Nanobody design against a YqgF/RNase H-like protein

The target is a YqgF/RNase H-like domain-containing protein from Candidatus Peregrinibacteria, possibly just one domain of it.

Target sequence: MSSPTVLGFDIGTRHTGVAIAFADSGMAVTKDTIDHTSNEELLASIGALVAQHHVKHCILGLPRLPGGEEGGQAAFVRSIGDKLAQKGMKVSYIDERYTTARNSQYDGNAAAACSILTIYLERTKNLT

Starting nanobody, numbered sequentially rather than by an antibody scheme: EVQLVESGGGLVQAGGSLRLSCVASGIIPSDNALAWYRQPPGNERDWVATIALSIINYADSVKGRFTVSRDNAKNTLYLQMNSLEPEDTATYYCWDAFPDIWGQGTLVTVSS

This is the structural model for those sequences.
């Protein structure tokens, strides 16, 4: 079965890591980080990527507090996800506690986005 | 349900210009991402240009020659194509990422 192109995001307040898994690749690769100064800018940048790659599904990392609770960063991420969903995008969340440890050798935002998308892809294989 | 209709295609000589239009049957929010794609004969659809608010991006093959714009009052997306080359021959489609709607396409043929 072919798999669709999917985007993954590690959303921060000023920088958002981006990863993509092209149709049928089964593999997440990093893309340029989005630098943004407003939610409007972030949403427009995500939309541009969606439009460029004909994407129908976005995967957002959900940054929980150490105890597993959702704090202000998780609420921020969910607010972005809700706006994407209101526009008709399919949005899924991956708990960032399941991602591998951050590696200082890589761009932390892009690496996190890649890990998020990799976890999603592994989970969807098990559902087929 | 919103429908998209492309127009402005036709036959043009290399070096010429065309302006494509894509008219929506309903209001498209100004922050929606709209795009032009093209499908060369016997090939897959390729991305051409995207506009979302102030963000405008172009495929490398058209950068500097094509300009995308929108007129929100007319619910219309434009593609100004200058310095056309035979390799630009394709059916051109507009696309609204939200809610994932394609137009029917307009054929552009560039003769040498």
């Amino acid at each position: 079965m072919s798999s669709p192109t999917v985007l993954g995001f590690d959303i921060g307040t000023r920088h958002t890591g981006v990863a993509i898994a092209f149709a049928d690749s089964g593999m997440a690769v990093t893309k340029d980080t989005i630098d943004h100064t407003s939610n409007e800018e972030l949403l427009a940048s995500i939309g541009a990527l969606v439009a460029q790659h004909h994407v129908k599904h976005c995967i957002l990392g959900l940054p929980r507090l150490p105890g597993g609770e959702e704090g202000g960063q998780a609420a921020f991420v969910r607010s972005i996800g809700d706006k994407l969903a209101q526009k008709g995008m399919k949005v899924s969340y991956i708990d960032e506690r399941y991602t591998t440890a951050r590696n200082s050798q890589y761009d932390g935002n892009a690496a996190a986005a890649c890990s998020i998308l990799t976890i999603y892809l592994e989970r969807t294989k098990n559902l087929t | 349900e919103v429908q998209l209709v492309e127009s402005g295609g036709g036959l043009v000589q290399a070096g010429g210009s065309l302006r494509l239009s894509c008219v929506a049957s309903g209001i498209i929010p100004s922050d929606n991402a709209l795009a032009w794609y093209r499908q060369p004969p016997g090939n897959e659809r390729d991305w051409v240009a995207t506009i979302a608010l102030s963000i405008i991006n172009y495929a490398d093959s058209v950068k500097g020659r094509f300009t995308v714009s929108r007129d929100n009052a007319k619910n219309t997306l434009y593609l100004q194509m200058n310095s056309l080359e035979p390799e630009d021959t394709a059916t051109y489609y507009c696309w609204d990422a939200f809610p994932d709607i394609w137009g029917q396409g307009t054929l552009v043929t560039v003769s040498s």

All structures and outcomes here come from comparing computed models, and none is measured.

The first variant, Asn32→Ser/Ile55→Asp, ranks lower than the starting design, which serves as the reference. In the reference, Asn32 in CDR1 hydrogen-bonds to target Lys87, and Ile55 in CDR2 rests on target Ala44 and Ser45. Serine may be too short for that bond, and aspartate puts a charge against a small, uncharged patch of helix. The variant has no reliable pose, so neither explanation can be checked.

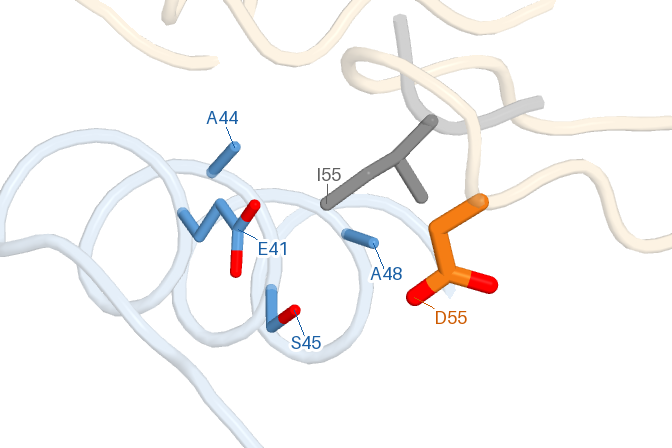
Ile55→Asp near target Glu41, Ala44, Ser45 and Ala48, with the old side chain gray, the new one orange and target residues blue. Dashes in these pictures mark polar contacts in a single prediction; the text follows the consensus of the predictions, so the two can differ.

Ala52→Val/Leu53→Tyr/Phe98→Ile gives a large predicted loss. The binder's Ala52 and Leu53 normally meet target Ala44, with Leu53 also reaching Glu40, while Phe98 in CDR3 lies against target Lys87 and Met89. Added bulk in CDR2 or the missing ring in CDR3 could be responsible, but the model cannot place this variant with confidence.

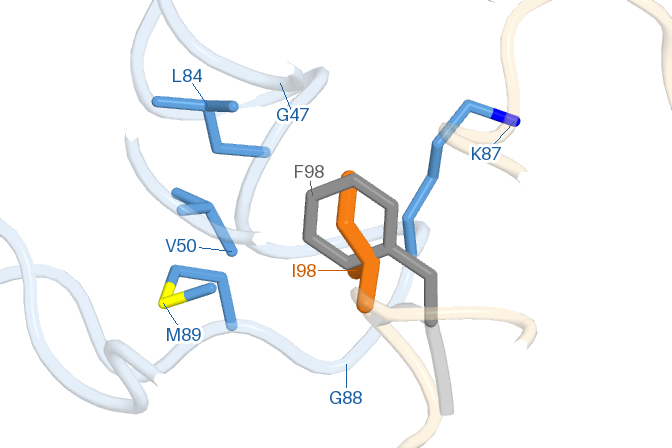
Phe98→Ile among target Gly47, Val50, Leu84, Lys87 and Met89.

Asn32→Arg/Phe98→Trp ranks about level with the reference. Arg32 gives up the hydrogen bond to target Lys87 and finds no lasting partner. Trp98 keeps the phenylalanine's contacts and extends to target Gly47 and Leu84, and binder Ala52 picks up target Ala48. There is evidently room for a larger ring, whose extra contact may offset the lost bond. Neither edit is kept.

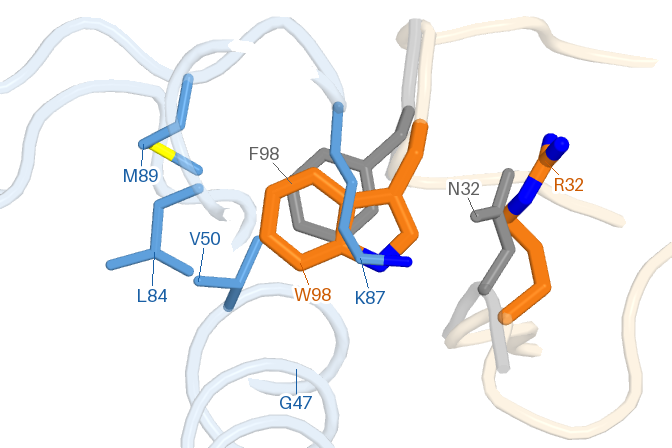
Phe98→Trp and Asn32→Arg with target Gly47, Val50, Leu84, Lys87 and Met89.

With Ala52→Thr/Asp100→Tyr, the modelled interaction is essentially unchanged. Thr52 touches target Ala48 instead of Ala44, and binder Leu53 also loses Ala44. In CDR3, Tyr100 trades the salt bridge to target Lys56 for packing against Lys56, Gly88 and Met89. The salt bridge therefore seems replaceable, at least in this pairing. The starting design remains the reference.

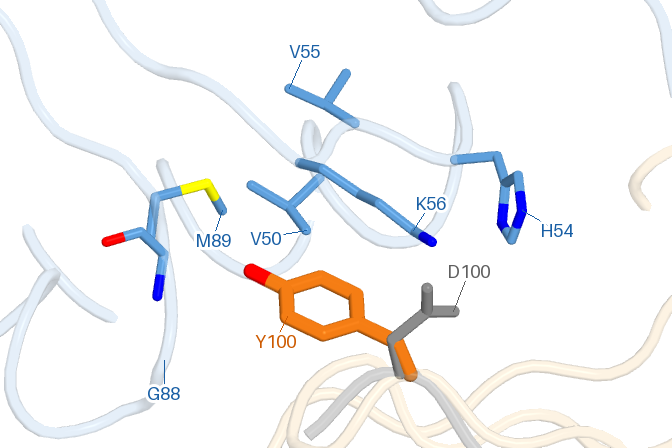
Asp100→Tyr near target His54, Lys56, Gly88 and Met89.

Ala33→Val alone makes a poorer predicted binder. Ala33 in CDR1 sits against target Gly47, where the absence of a side chain lets the binder come close to the helix. Valine's branch probably does not fit that gap, although the variant's pose is too uncertain to show a clash.

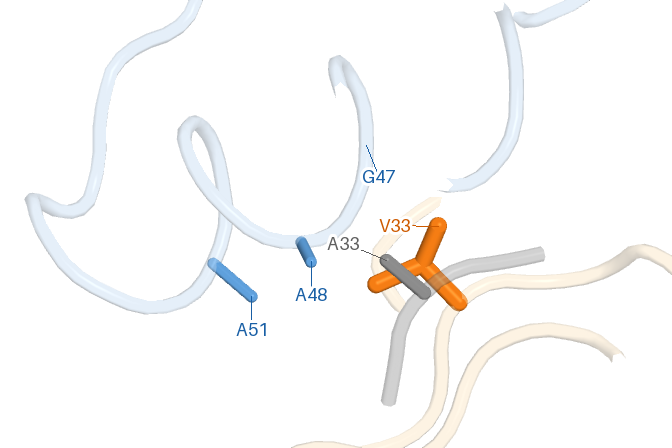
Ala33→Val facing target Gly47, Ala48 and Ala51.

The single edit Ile55→Phe ranks lower. Isoleucine covers target Ala44 and Ser45, whereas the phenylalanine variant has no dependable placement. Both side chains are hydrophobic, so this shallow patch appears to care about shape as well.

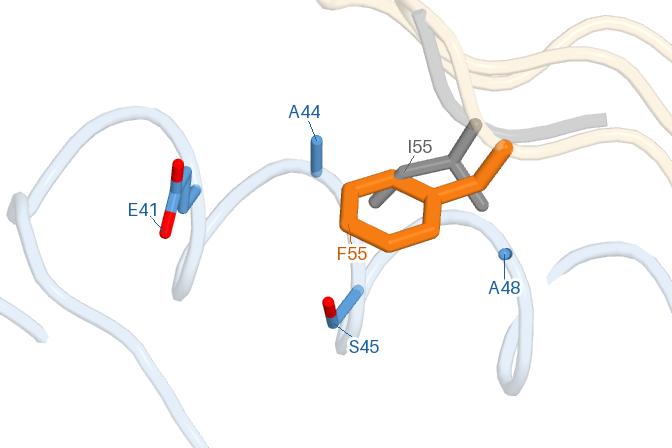
Ile55→Phe beside target Glu41, Ala44, Ser45 and Ala48.

Asp31→Asn/Leu53→Phe/Asp100→Val is much less likely to bind, by the model. It removes the salt bridges from binder Asp31 to target Lys87 and from binder Asp100 to target Lys56, and it puts a rigid ring where Leu53 meets target Glu40 and Ala44. Since Asp100 was replaced earlier without net cost, the other edits are the stronger suspects, but no trustworthy pose emerges to separate them.

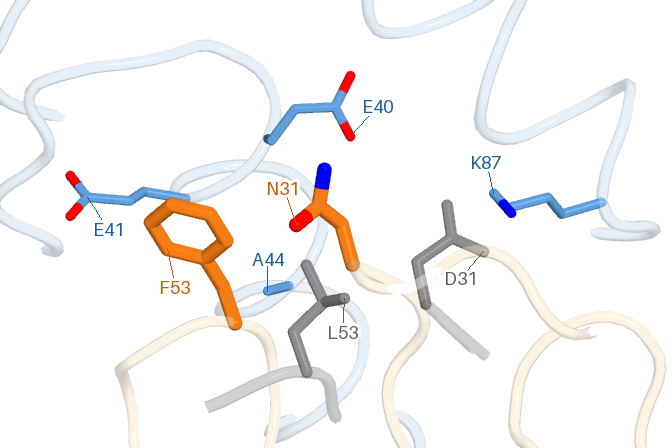
Asp31→Asn and Leu53→Phe with target Glu40, Glu41, Ala44 and Lys87.

For Asp31→Asn/Ile55→Asp/Ala97→Trp, the predicted loss is large, and the binding geometry is unresolved. The variant neutralizes the partner of target Lys87 and again brings a charge to target Ala44 and Ser45. Ala97 in CDR3 only grazes target Val50 and Ala51, but light contact need not mean there is space for tryptophan. Any of these edits could contribute.

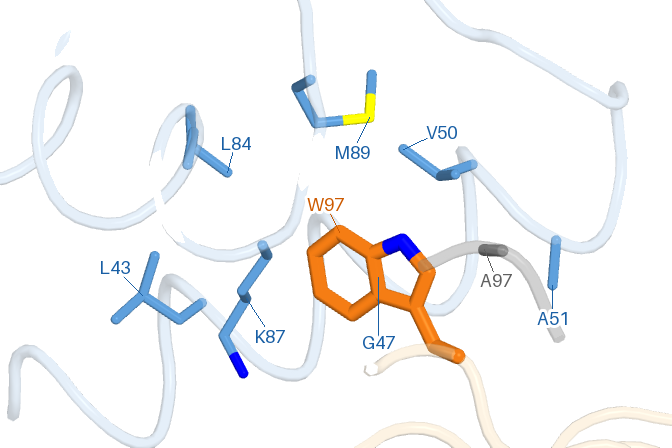
Ala97→Trp near target Gly47, Val50, Ala51, Leu84 and Met89.

Asp31→Pro/Leu53→Ile ranks far lower. Proline cannot form the salt bridge to target Lys87 and restricts the CDR1 backbone, while isoleucine moves the branch point of the side chain that meets target Glu40 and Ala44. The new contacts cannot be read reliably, but every variant so far without Asp31 has fared badly.

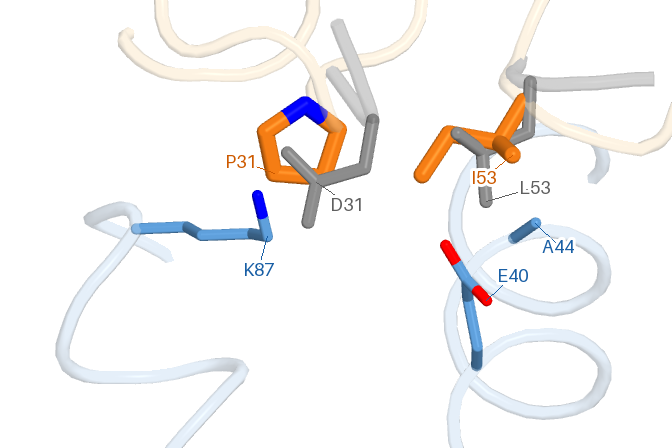
Leu53→Ile and Asp31→Pro, laid onto the reference pose, with target Glu40, Ala44 and Lys87.

The modelled interaction gets much weaker with Ala33→Arg/Thr50→Ser/Phe98→Tyr. Arginine is far larger than the alanine facing target Gly47, serine removes a methyl group where binder Thr50 meets target Ala48, and tyrosine adds a hydroxyl to the ring beside target Lys87 and Met89. The model settles on no clear pose. Crowding at position 33 would agree with the valine result, though it is not isolated here.

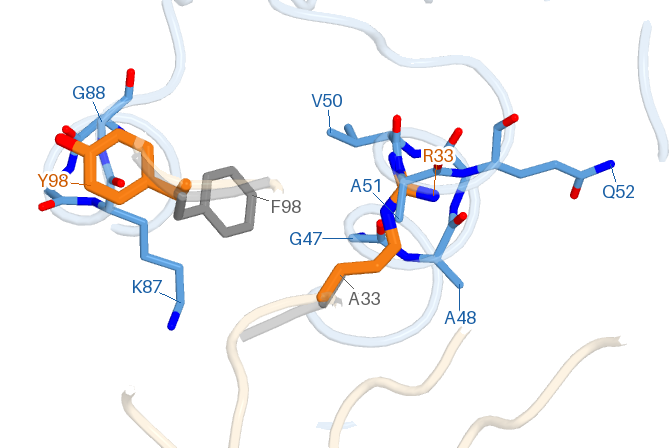
Ala33→Arg and Phe98→Tyr, laid onto the reference pose, near target Gly47, Ala48, Ala51 and Lys87.

Ala52→Ser yields a predicted gain. Where the binder's alanine simply touched target Ala44, serine hydrogen-bonds to that residue's backbone and also contacts target Ala48. A hydroxyl seems to be a small enough addition to fit against the helix while supplying a polar bond. This variant becomes the reference.

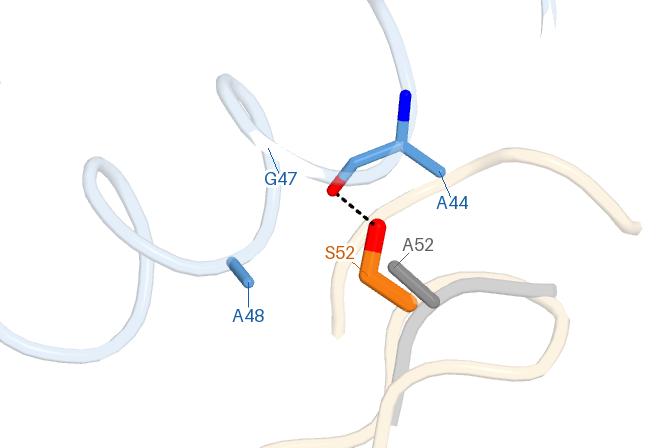
Ala52→Ser beside target Ala44, Gly47 and Ala48.

Against this new reference, Asp31→Asn/Ile55→Asn/Phe98→Tyr is a far poorer predicted binder, with no well-defined pose. It gives up the salt bridge to target Lys87, places a polar amide over target Ala44 and Ser45, and alters the ring that now touches target Val50, Lys87 and Met89. Positions 31 and 55 both recur in earlier losses, so the result says little about tyrosine itself.

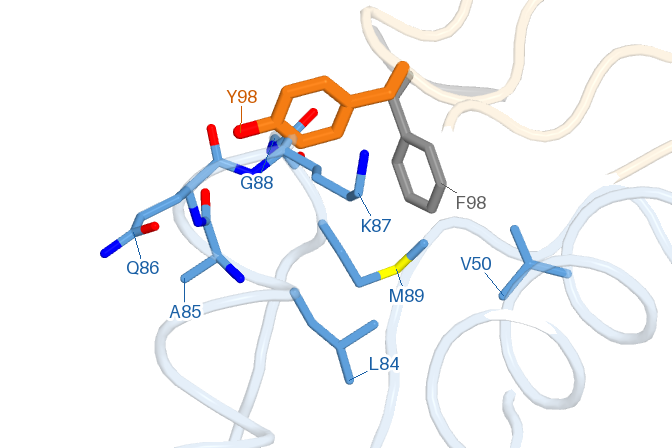
Phe98→Tyr, laid onto the reference pose, near target Val50, Leu84, Lys87 and Met89.

Leu53→Met/Phe98→Tyr/Pro99→Ser ranks higher. Met53 retains target Ala44 but not Glu40, and Tyr98 retains target Lys87 and Met89 but not Val50. Ser99 brushes target Lys87, where proline had no consistent contact, and binder Asp100 loses its packing against target Lys56 while keeping the salt bridge. These contacts do not explain the gain. Replacing proline may let CDR3 settle differently, but no edit can be credited alone. All three enter the reference.

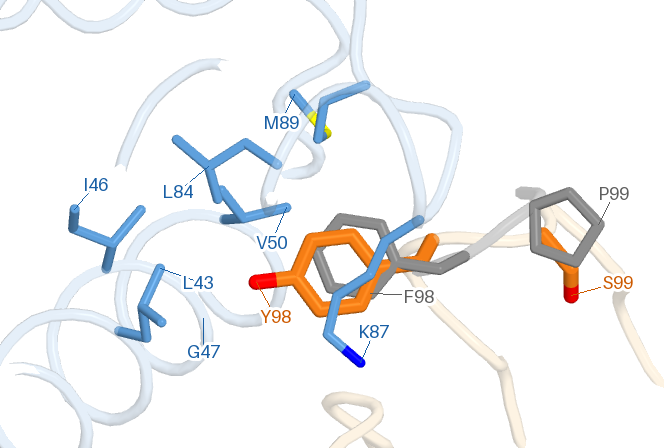
Phe98→Tyr and Pro99→Ser near target Leu43, Gly47, Leu84, Lys87 and Met89.

Ser52→Asn/Ile55→Met/Asp100→Thr brings a large predicted loss. It enlarges the serine bonded to the backbone of target Ala44, replaces the branched side chain over target Ala44 and Ser45, and removes the salt bridge to target Lys56. A disturbed fit between CDR2 and the helix is plausible, though the variant's placement is too doubtful to confirm it.

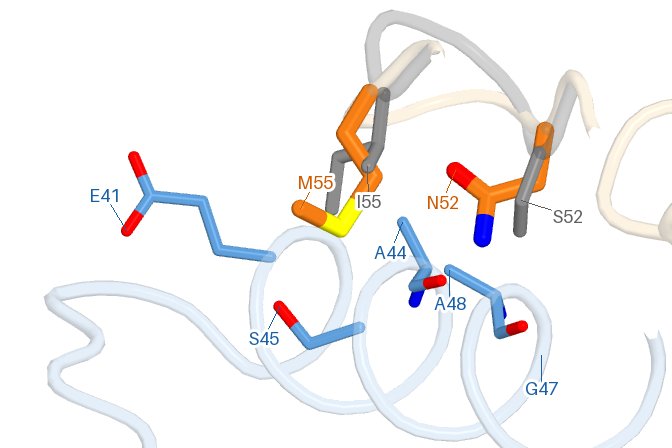
Ile55→Met and Ser52→Asn, laid onto the reference pose, with target Ala44, Ser45 and Ala48.

With Ser52→Ala/Ile55→Asn, the design ranks far lower. Binder Ala52 keeps contact with target Ala44 but loses the backbone bond and the contact with Ala48. Asn55 exchanges isoleucine's packing for a hydrogen bond to target Ser45. Binder Tyr98 even gains bonds to the backbone of target Leu43 and Gly47, plus contact with Leu84. New hydrogen bonds apparently do not make up for what CDR2 gives away, and the reference stands.

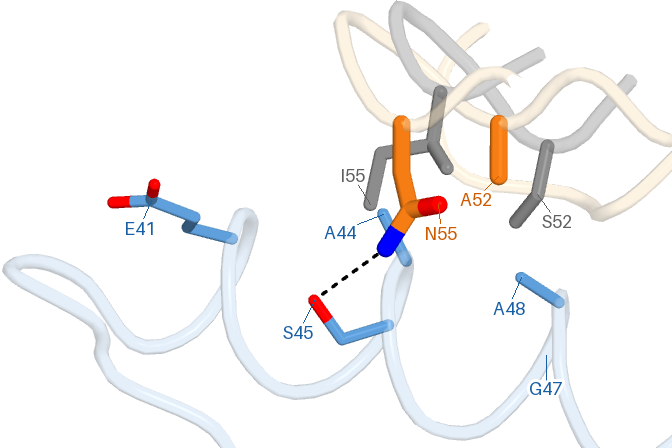
Ile55→Asn and Ser52→Ala along target Glu41, Ala44, Ser45 and Ala48.

Ser52→Ala/Trp95→Met is a better predicted binder and becomes the reference. Binder Ala52 again trades serine's interactions for simple contact with target Ala44. In CDR3, Trp95 lay against target Ala51 and His54, whereas Met95 only skims His54. Elsewhere, binder Asp31 gains contact with target Glu40 and Leu43, and binder Met53 with target Glu41. Removing the bulky ring may let the nanobody seat differently along the helix, although that edit is never tested alone. Because alanine at 52 is acceptable here, Asn55 is the likelier cause of the preceding loss.

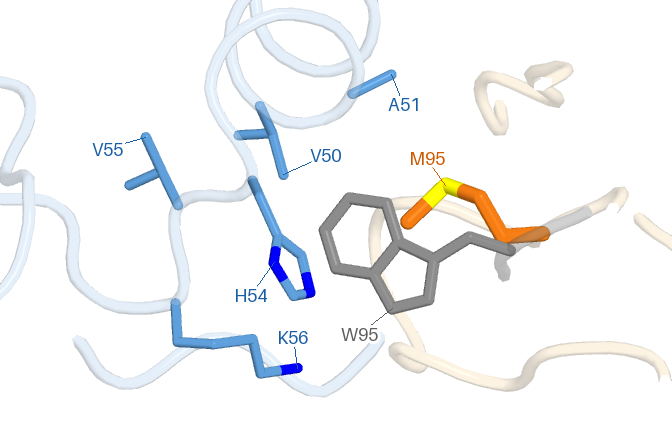
Trp95→Met near target Val50, Ala51, His54 and Lys56.

This last reference is the best design overall. It carries Leu53→Met/Trp95→Met/Phe98→Tyr/Pro99→Ser, with position 52 back at alanine, and ranks far above the start with a confidently predicted interface.

Final sequence: EVQLVESGGGLVQAGGSLRLSCVASGIIPSDNALAWYRQPPGNERDWVATIAMSIINYADSVKGRFTVSRDNAKNTLYLQMNSLEPEDTATYYCMDAYSDIWGQGTLVTVSS

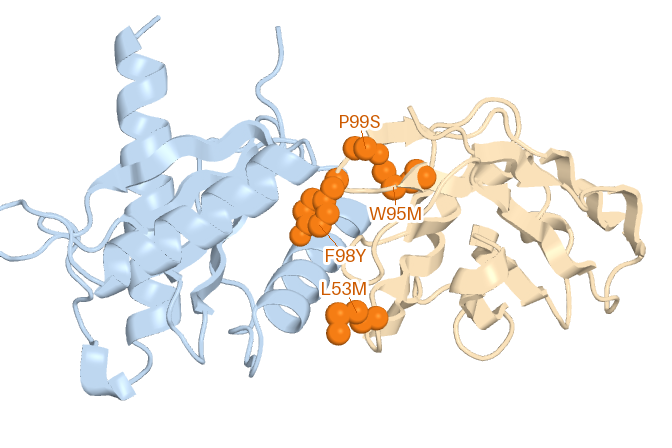
The final complex, with the target pale blue, the binder pale orange and side chains that differ from the start as orange spheres.

The predictions favor a binder that fits closely along the target helix from Glu40 to Gln52 and reaches across to Lys87 and Met89. Small side chains suit the closest approaches: alanine at binder position 33, over target Gly47, and alanine or serine at 52, over target Ala44. Binder Ile55 is worth keeping, since every variant that replaces it ranks lower, and flexible Met53 fits beside target Glu40, Glu41 and Ala44. Binder Asp31 and Asn32 supply a salt bridge and a hydrogen bond to target Lys87. Every variant lacking Asp31 ranks far lower, though always with other edits present.

In CDR3, the models favor an aromatic ring at 98. The final Tyr98 lies against target Ile46, Gly47, Leu84, Lys87 and Met89 and hydrogen-bonds to the backbone of Leu43 and Gly47. Position 95 does not need a large ring, and position 100 appears adaptable, with the final Asp100 bonding to target His54 instead of Lys56. Binder Thr50 and Ala97 cover the middle of the helix, while framework Tyr37, Trp47 and Trp102, all left unedited, hold target Ala51, Gln52 and His54. The main things to avoid are added bulk at 33, polar or aromatic replacements at 55, and loss of the acid at 31.